The starting design was a nanobody (VHH) modelled against a tautomerase enzyme from Pseudomonadota. All structures and outcomes described here were predicted by computation, and none was measured experimentally.

Target sequence: MPLVRVDIKKHQDPTHAKRIGQLIYAAMHSTIGVPENDNFQILAEHDEQHFIFDPGYLGIDRTDQLVVIQITMSEGRTVEQKKRLYKTIAESLHTELDVRLEDVFINLVEVKKENWSFGNGIAQYAL

Starting nanobody: EVQLVESGGGLVQAGGSLRLSCVASGIDISNDLLAWYRQPPGNERDWVATIGRRLTLYADSVKGRFTVSRDNAKNTLYLQMNSLEPEDTATYYCWDYNEEIWGQGTLVTVSS

In silico complex, binder last:
């Protein structure tokens, strides 16, 4: 069960963020076994003054077309599954949307199952 | 109304081939992100392959045996399945990520 956040600079194509989200969902299916009907995403566009990034951190050259992706999910995936996820997201965004590989920034946040409540004030994964 | 309809399933001997079709109506799928999934009897639905405008992805279990493609003139998604194994027995579904819809499914049974 992943929760996805995507943050980008406002794009001239108003569907760009949604297409990014669709490719992330497909990548999660192909790499970490996220089931169908399990898609929660918050997609946000920012103006220039509210989207701040380092253009050269770790020697990676970034542009204002940077895509910042945070995926929160339950513990249990292997390092190799995570590496495949990062690679598949970056290559998918590059292939389908012409996003530069250097402009794909991914942060994975793992949480314990009891740290989810999907509604009704109940911890559905800790019954 | 938007619909996806799969066909081409059936009974086949191990080592055989089948081609599945998924015909779309009510939408133009030419630029959509599309996928094949399968549900083995008594099990969860598993991802098989994804096709975009230029993207193709395959599950490790089907790489080199299955090929996803589309024919935009027929508004149809295909899955060519070669070298079939008993483990490929499942109901196969197509999925459109853009429209968030499933087809009805087509049963493939691979006998040993």
């Amino acid at each position: 069960m992943p929760l996805v956040r995507v943050d980008i600079k406002k794009h001239q194509d108003p569907t760009h963020a949604k297409r990014i989200g669709q490719l992330i969902y497909a990548a999660m299916h192909s790499t970490i076994g996220v089931p169908e009907n399990d898609n929660f995403q918050i997609l946000a566009e920012h103006d220039e003054q509210h989207f701040i990034f380092d253009p050269g951190y770790l020697g990676i050259d970034r542009t204002d077309q940077l895509v910042v992706i945070q995926i929160t999910m339950s513990e249990g995936r292997t390092v190799e599954q995570k590496k495949r996820l990062y690679k598949t997201i970056a290559e998918s965004l590059h292939t389908e949307l012409d996003v530069r590989l250097e402009d794909v920034f991914i942060n994975l946040v793992e949480v314990k199952k009891e740290n989810w409540s999907f509604g009704n004030g109940i911890a559905q994964y800790a019954l | 109304e938007v619909q996806l309809v799969e066909s081409g399933g059936g009974l086949v001997q191990a080592g055989g081939s089948l081609r599945l079709s998924c015909v779309a109506s009510g939408i133009d799928i030419s630029n959509d992100l599309l996928a094949w999934y399968r549900q083995p009897p008594g099990n969860e639905r598993d991802w098989v392959a994804t096709i975009g405008r230029r993207l193709t992805l395959y599950a490790d279990s089907v790489k080199g045996r299955f090929t996803v493609s589309r024919d935009n003139a027929k508004n149809t998604l295909y899955l060519q399945m070669n070298s079939l194994e008993p483990e490929d027995t499942a109901t196969y579904y197509c999925w459109d990520y853009n429209e968030e819809i499933w087809g009805q499914g087509t049963l493939v049974t691979v006998s040993s």

Numbering runs sequentially along each chain and follows no antibody scheme. The nanobody lay across two target helices. Its Leu33 (CDR1), Tyr97 (CDR3) and framework residues Tyr37 and Trp47 covered the helix from Gln22 to Ser30. CDR2 met the other at Ser92, Thr95 and Glu96, with binder Arg53 also close to the like-charged target Arg19. Framework residues Arg45 and Asp60 formed salt bridges with target Glu36 and Arg84, respectively.

Each variant was compared with the parent sequence, meaning the best design up to that point. Swapped residues always belong to the binder, and the partners they touch belong to the target.

## Variant 1: position 33

This variant had tyrosine in place of Leu33, which rested against Gln22 and Leu23. The swap was predicted to be deleterious and was dropped. Tyrosine kept the same partners, and binder Asn31 gained a backbone hydrogen bond to Arg19, so the contacts did not explain the decline.

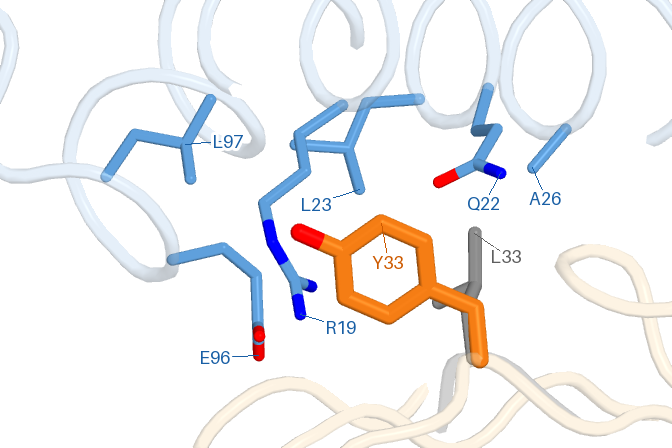
Tyrosine in place of Leu33 near target Gln22 and Leu23, with the old side chain gray, the new one orange and target residues blue. Here and below, any dashes link polar atoms that lie close in one sampled model; only those that persist from model to model count as bonds in the text.

## Variant 2: positions 54 and 55

CDR2 received lysine in place of Arg54 and valine in place of Leu55. Arg54 had touched Thr95, hydrogen-bonded to its backbone and formed a salt bridge with Asp98, while Leu55 lay against Ser92, Thr95 and Glu96. Predicted binding was essentially unchanged, and the parent stayed. Both new residues kept their backbone hydrogen bonds to Glu96 but lost their other partners. New contacts elsewhere, including binder Thr50 and Leu57 with Ala26, may have compensated.

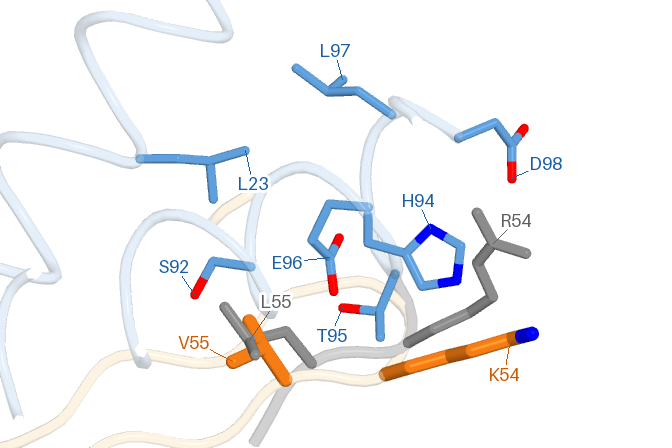
Lysine in place of Arg54 and valine in place of Leu55, near target Ser92, Thr95, Glu96 and Asp98.

## Variant 3: position 52

Leucine was tried in place of Gly52, a CDR2 residue that only grazed Glu96. The calculation strongly disfavored it, and glycine was kept. The complex could not be modelled reliably. Glycine takes little room and allows unusual backbone angles, and the loop may need either property.

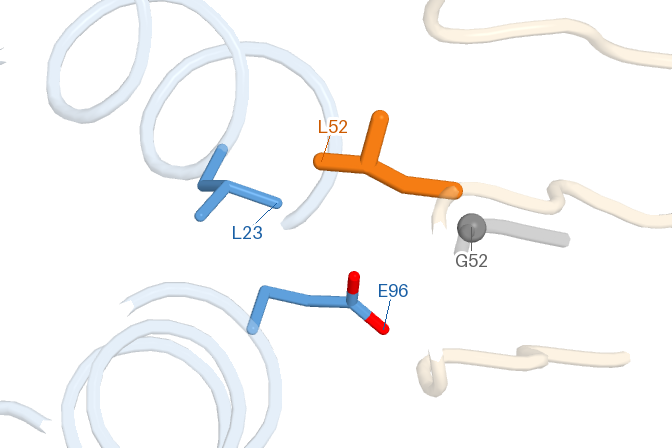
Leucine in place of Gly52, near target Leu23 and Glu96.

## Variant 4: positions 54 and 57

Tyrosine in place of Arg54, the partner of Thr95, Glu96 and Asp98, came with phenylalanine in place of Leu57, which brushed Ser30, Thr88 and Ser92. Predicted binding was reduced, so neither was retained. No dependable binding arrangement emerged. The rings may have crowded CDR2, although their effects could not be separated.

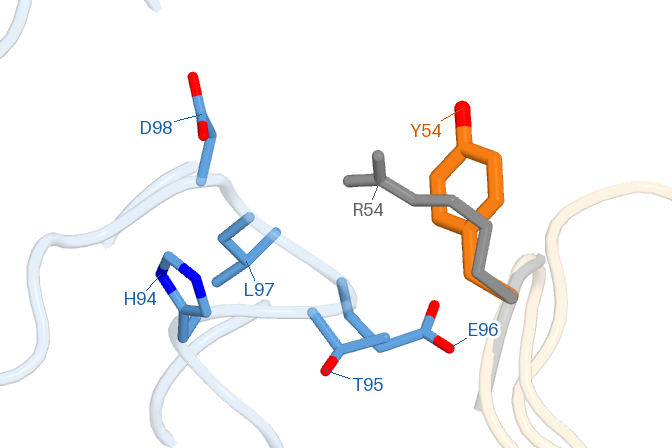
Tyrosine in place of Arg54, near target Thr95, Glu96 and Asp98.

## Variant 5: positions 97 and 98

CDR3 took phenylalanine in place of Tyr97 and glutamate in place of Asn98. Tyr97 had lain against Tyr25, Ala26 and His29 and hydrogen-bonded to the histidine, whereas Asn98 scarcely reached Gln22. The pair was predicted to be neutral and was not adopted. Phe97 still met Tyr25 and Ala26, and Glu98 hydrogen-bonded to Gln22, perhaps offsetting the loss of His29.

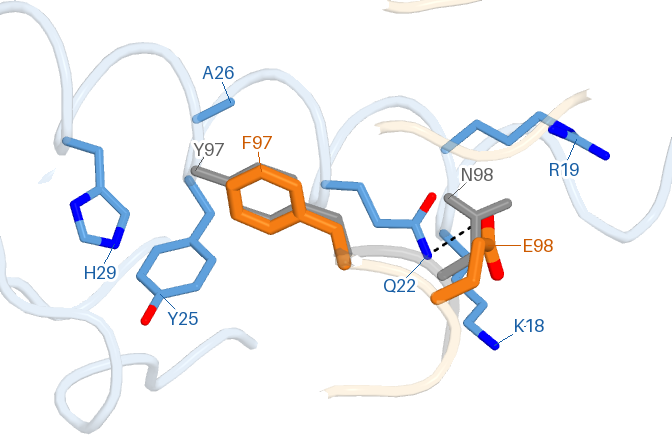
Phenylalanine in place of Tyr97 and glutamate in place of Asn98, near target Gln22, Tyr25, Ala26 and His29.

## Variant 6: position 97

Phenylalanine in place of Tyr97 was next tried alone, removing the hydroxyl from the ring beside Tyr25, Ala26 and His29. Predicted binding improved, and this became the parent sequence. Phe97 touched Gln22 and Tyr25 and made a backbone hydrogen bond to Gln22, while binder Glu100 gained a salt bridge with Lys18. Giving up the bond to His29 may have let CDR3 settle better. By comparison, Glu98 appeared to have cancelled this benefit in variant 5.

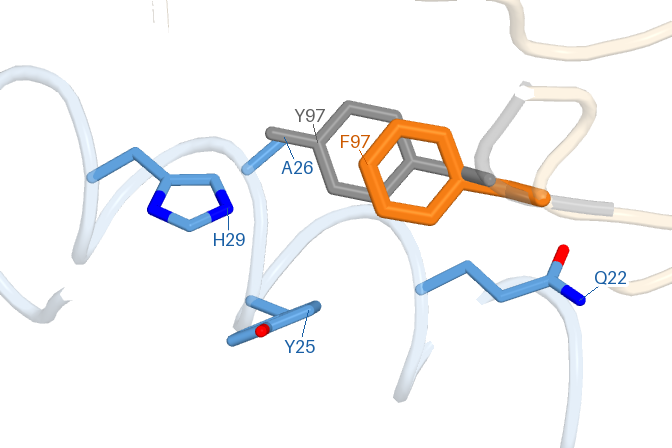
Phenylalanine in place of Tyr97, near target Gln22, Tyr25, Ala26 and His29.

## Variant 7: positions 33 and 53

Isoleucine in place of Leu33, beside Gln22 and Leu23, was combined with threonine in place of Arg53, which had a backbone hydrogen bond to Glu96. The calculation favored the pair, and both swaps were carried forward. Ile33 kept the same partners, while Thr53 kept the backbone bond and added another hydrogen bond to Glu96. A short hydroxyl side chain plausibly suits this carboxylate, but neither swap was tested alone.

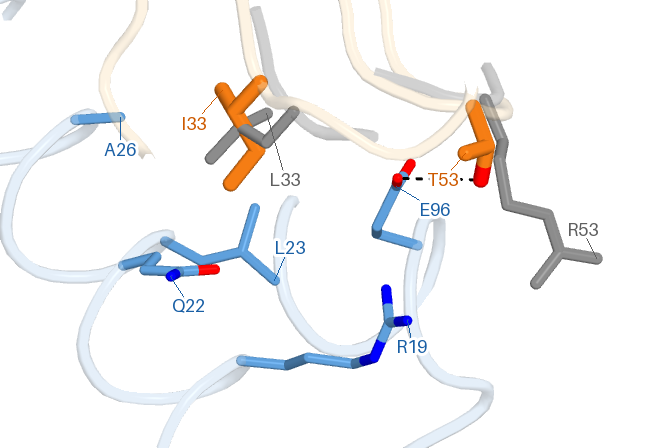
Isoleucine in place of Leu33 and threonine in place of Arg53, near target Arg19, Gln22, Leu23 and Glu96.

## Variant 8: positions 33 and 54

Leucine was placed at two sites: in place of Ile33, next to Gln22 and Leu23, and in place of Arg54, which engaged Thr95, Glu96 and Asp98. Predicted binding was sharply reduced, and the parent stood. Leu33 traded Gln22 for Ala26, and Leu54 kept only its backbone bond to Glu96. Either change could have contributed.

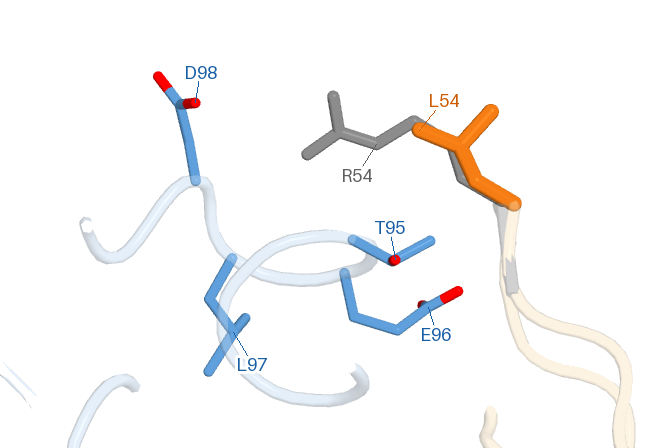
Leucine in place of Arg54, near target Thr95, Glu96 and Asp98.

## Variant 9: position 54

Glutamine in place of Arg54 removed the charge that paired with Asp98 from the residue beside Thr95 and Glu96. This was predicted to be strongly deleterious and was discarded. Gln54 still hydrogen-bonded to the Thr95 backbone and, through its own backbone, to Glu96. It had lost both the salt bridge and the packing against Thr95, which together may explain the drop.

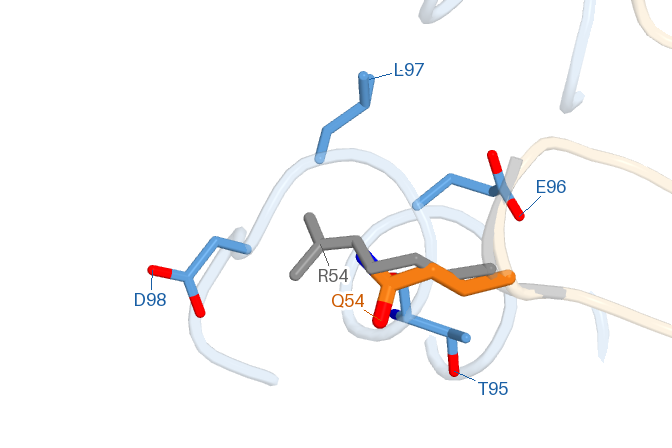
Glutamine in place of Arg54, near target Thr95, Glu96 and Asp98.

## Variant 10: position 54

Here the only swap was leucine in place of Arg54, the partner of Thr95, Glu96 and Asp98. It was disfavored by the calculation and set aside. Leu54 touched Thr95 and kept its backbone bond to Glu96, but its nonpolar side chain probably suited the exposed carbonyls and carboxylate poorly. The decline was smaller than in variant 8, suggesting that isoleucine served better than leucine at position 33.

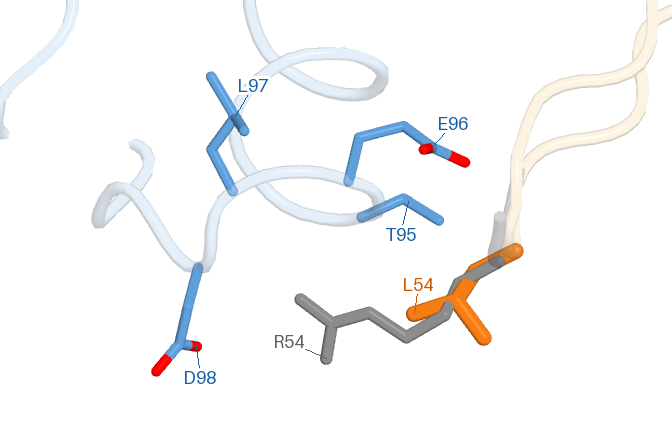
Leucine in place of Arg54, beside target Thr95, Glu96, Leu97 and Asp98.

## Variant 11: positions 57 and 98

Isoleucine in place of Leu57, which skimmed Thr88 and Ser92, accompanied methionine in place of Asn98, at the fringe of Gln22. Predicted binding fell steeply, and both were rejected. Ile57 only grazed Ser30, while Met98 lay against Lys18 and Gln22. These contacts offered no clear explanation for so large a change.

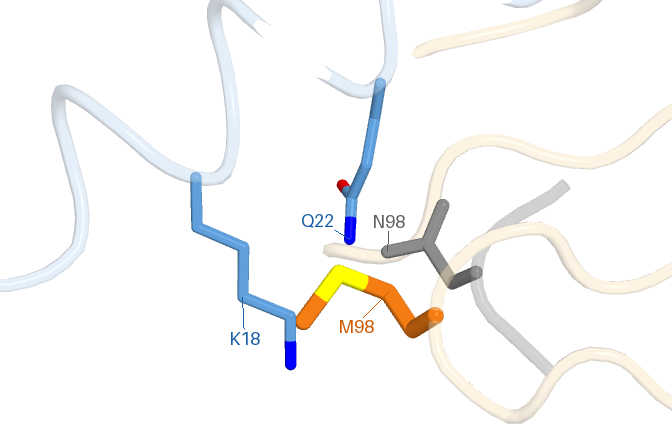
Methionine in place of Asn98, near target Lys18 and Gln22.

## Variant 12: position 100

Lysine in place of Glu100 reversed the charge of a CDR3 residue that hydrogen-bonded to Asn39. The swap was predicted to be deleterious, so glutamate remained. Lys100 hardly reached Asn39, and its amine, unable to accept a hydrogen bond, was probably a poor substitute for the carboxylate.

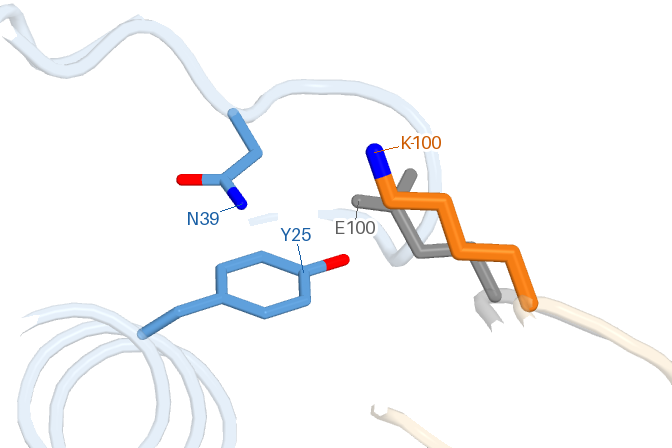
Lysine in place of Glu100, near target Tyr25 and Asn39.

## Variant 13: positions 33 and 55

This variant combined methionine in place of Ile33, against Gln22 and Leu23, with serine in place of Leu55, against Ser92 and Thr95. The calculation heavily disfavored it, and the parent was retained. The nanobody's position became uncertain. Loosened nonpolar packing on both helices was a plausible cause, though neither swap was isolated.

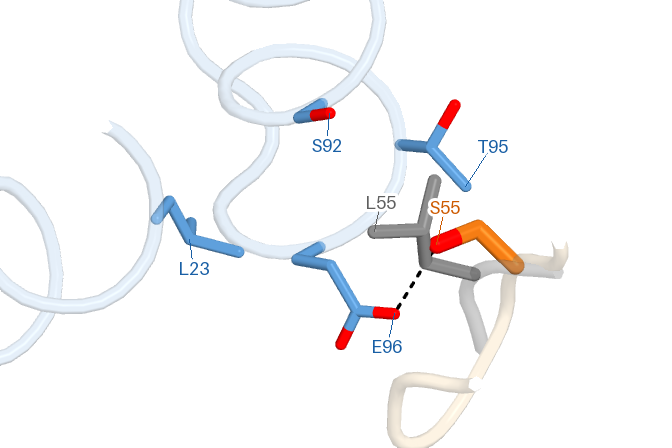
Serine in place of Leu55, near target Ser92, Thr95 and Glu96.

## Variant 14: positions 52 and 97

Isoleucine in place of Gly52, just within reach of Glu96, was paired with glutamate in place of Phe97, which covered Tyr25, Ala26 and His29. Predicted binding was greatly reduced, and neither swap was kept. No trustworthy model of the complex resulted. Bulk at position 52 may have sufficed, as in variant 3, though burying a charge at 97 could also have been costly.

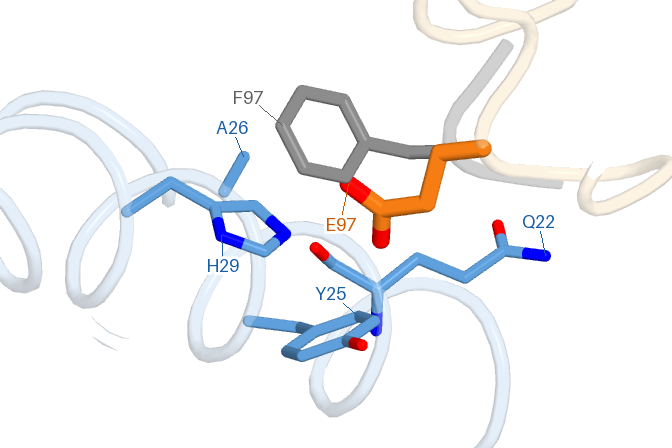
Glutamate in place of Phe97, near target Tyr25, Ala26 and His29.

## Variant 15: positions 33 and 57

Leucine in place of Ile33, beside Gln22 and Leu23, came with phenylalanine in place of Leu57, which lightly touched Thr88 and Ser92. The combination was predicted to be highly deleterious and was dropped. Leu33 again exchanged Gln22 for Ala26, and Phe57 pressed against Ser30 and Thr88. The larger ring may have shifted the nanobody, but its share of the effect was unknown.

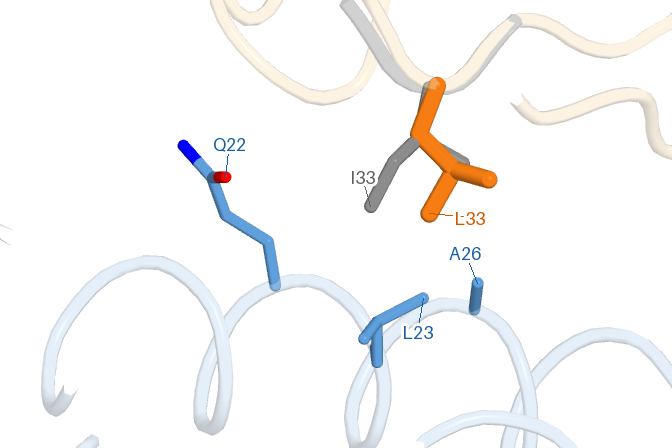
Leucine in place of Ile33, near target Gln22, Leu23 and Ala26.

## Variant 16: positions 54 and 97

Serine in place of Arg54, which engaged Thr95, Glu96 and Asp98, was joined by asparagine in place of Phe97, which lay on Tyr25, Ala26 and His29. The pair was predicted to be beneficial and became the parent sequence. Ser54 kept the Thr95 contact and the backbone bond to Glu96, without a salt bridge. Asn97 touched Tyr25 and Ala26 and hydrogen-bonded to the Gln22 backbone. Binder Trp95 gained Tyr25 and His29, and Ile33 gained Ala26. Smaller side chains may have allowed a closer fit, but neither swap could be credited alone.

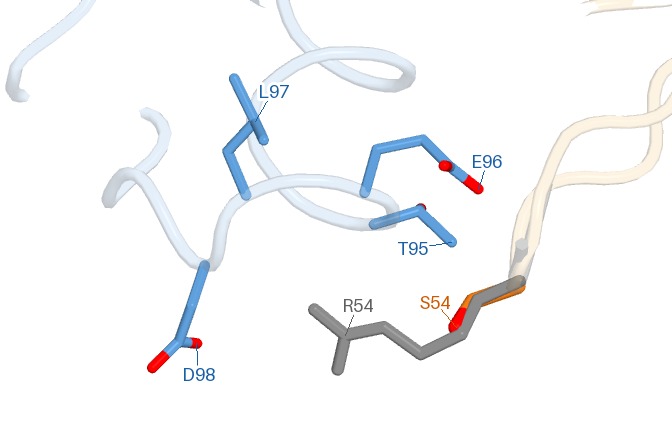
Serine in place of Arg54, near target Thr95, Glu96 and Asp98.

## What the predictions favored

Variant 16 was the best design overall, carrying Ile33, Thr53, Ser54 and Asn97. Its interface was modelled with confidence, and its predicted binding was far better than that of the starting design.

Final nanobody: EVQLVESGGGLVQAGGSLRLSCVASGIDISNDILAWYRQPPGNERDWVATIGTSLTLYADSVKGRFTVSRDNAKNTLYLQMNSLEPEDTATYYCWDNNEEIWGQGTLVTVSS

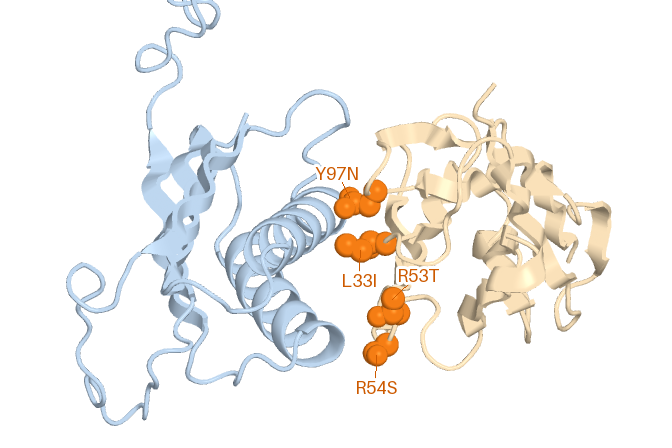
The final complex, with the target pale blue, the binder pale orange and side chains differing from the start as orange spheres.

On the target's Gln22 to Ser30 helix, the predictions favored a branched nonpolar side chain at binder position 33, best isoleucine, and an uncharged residue at 97, either phenylalanine or, alongside Ser54, asparagine. The binder's aromatic Tyr37, Trp47, Trp95 and Trp102, never varied, covered target Tyr25, His29, Ser30 and Glu36. Glutamate was preferred to lysine at binder position 100, where it finally hydrogen-bonded to Tyr25 and the Asn37 backbone.

On the other helix, the favored design had backbone hydrogen bonds from binder positions 53 to 55 to target Glu96, with small hydroxyl side chains at 53 and 54 and leucine at 55. The salt bridge to Asp98 was dispensable in that setting, although glutamine or leucine alone at 54 was disfavored. The predictions also argued against bulk in place of Gly52 and tyrosine at 33 and, less certainly because those swaps came in pairs, against replacing Leu57 or Asn98.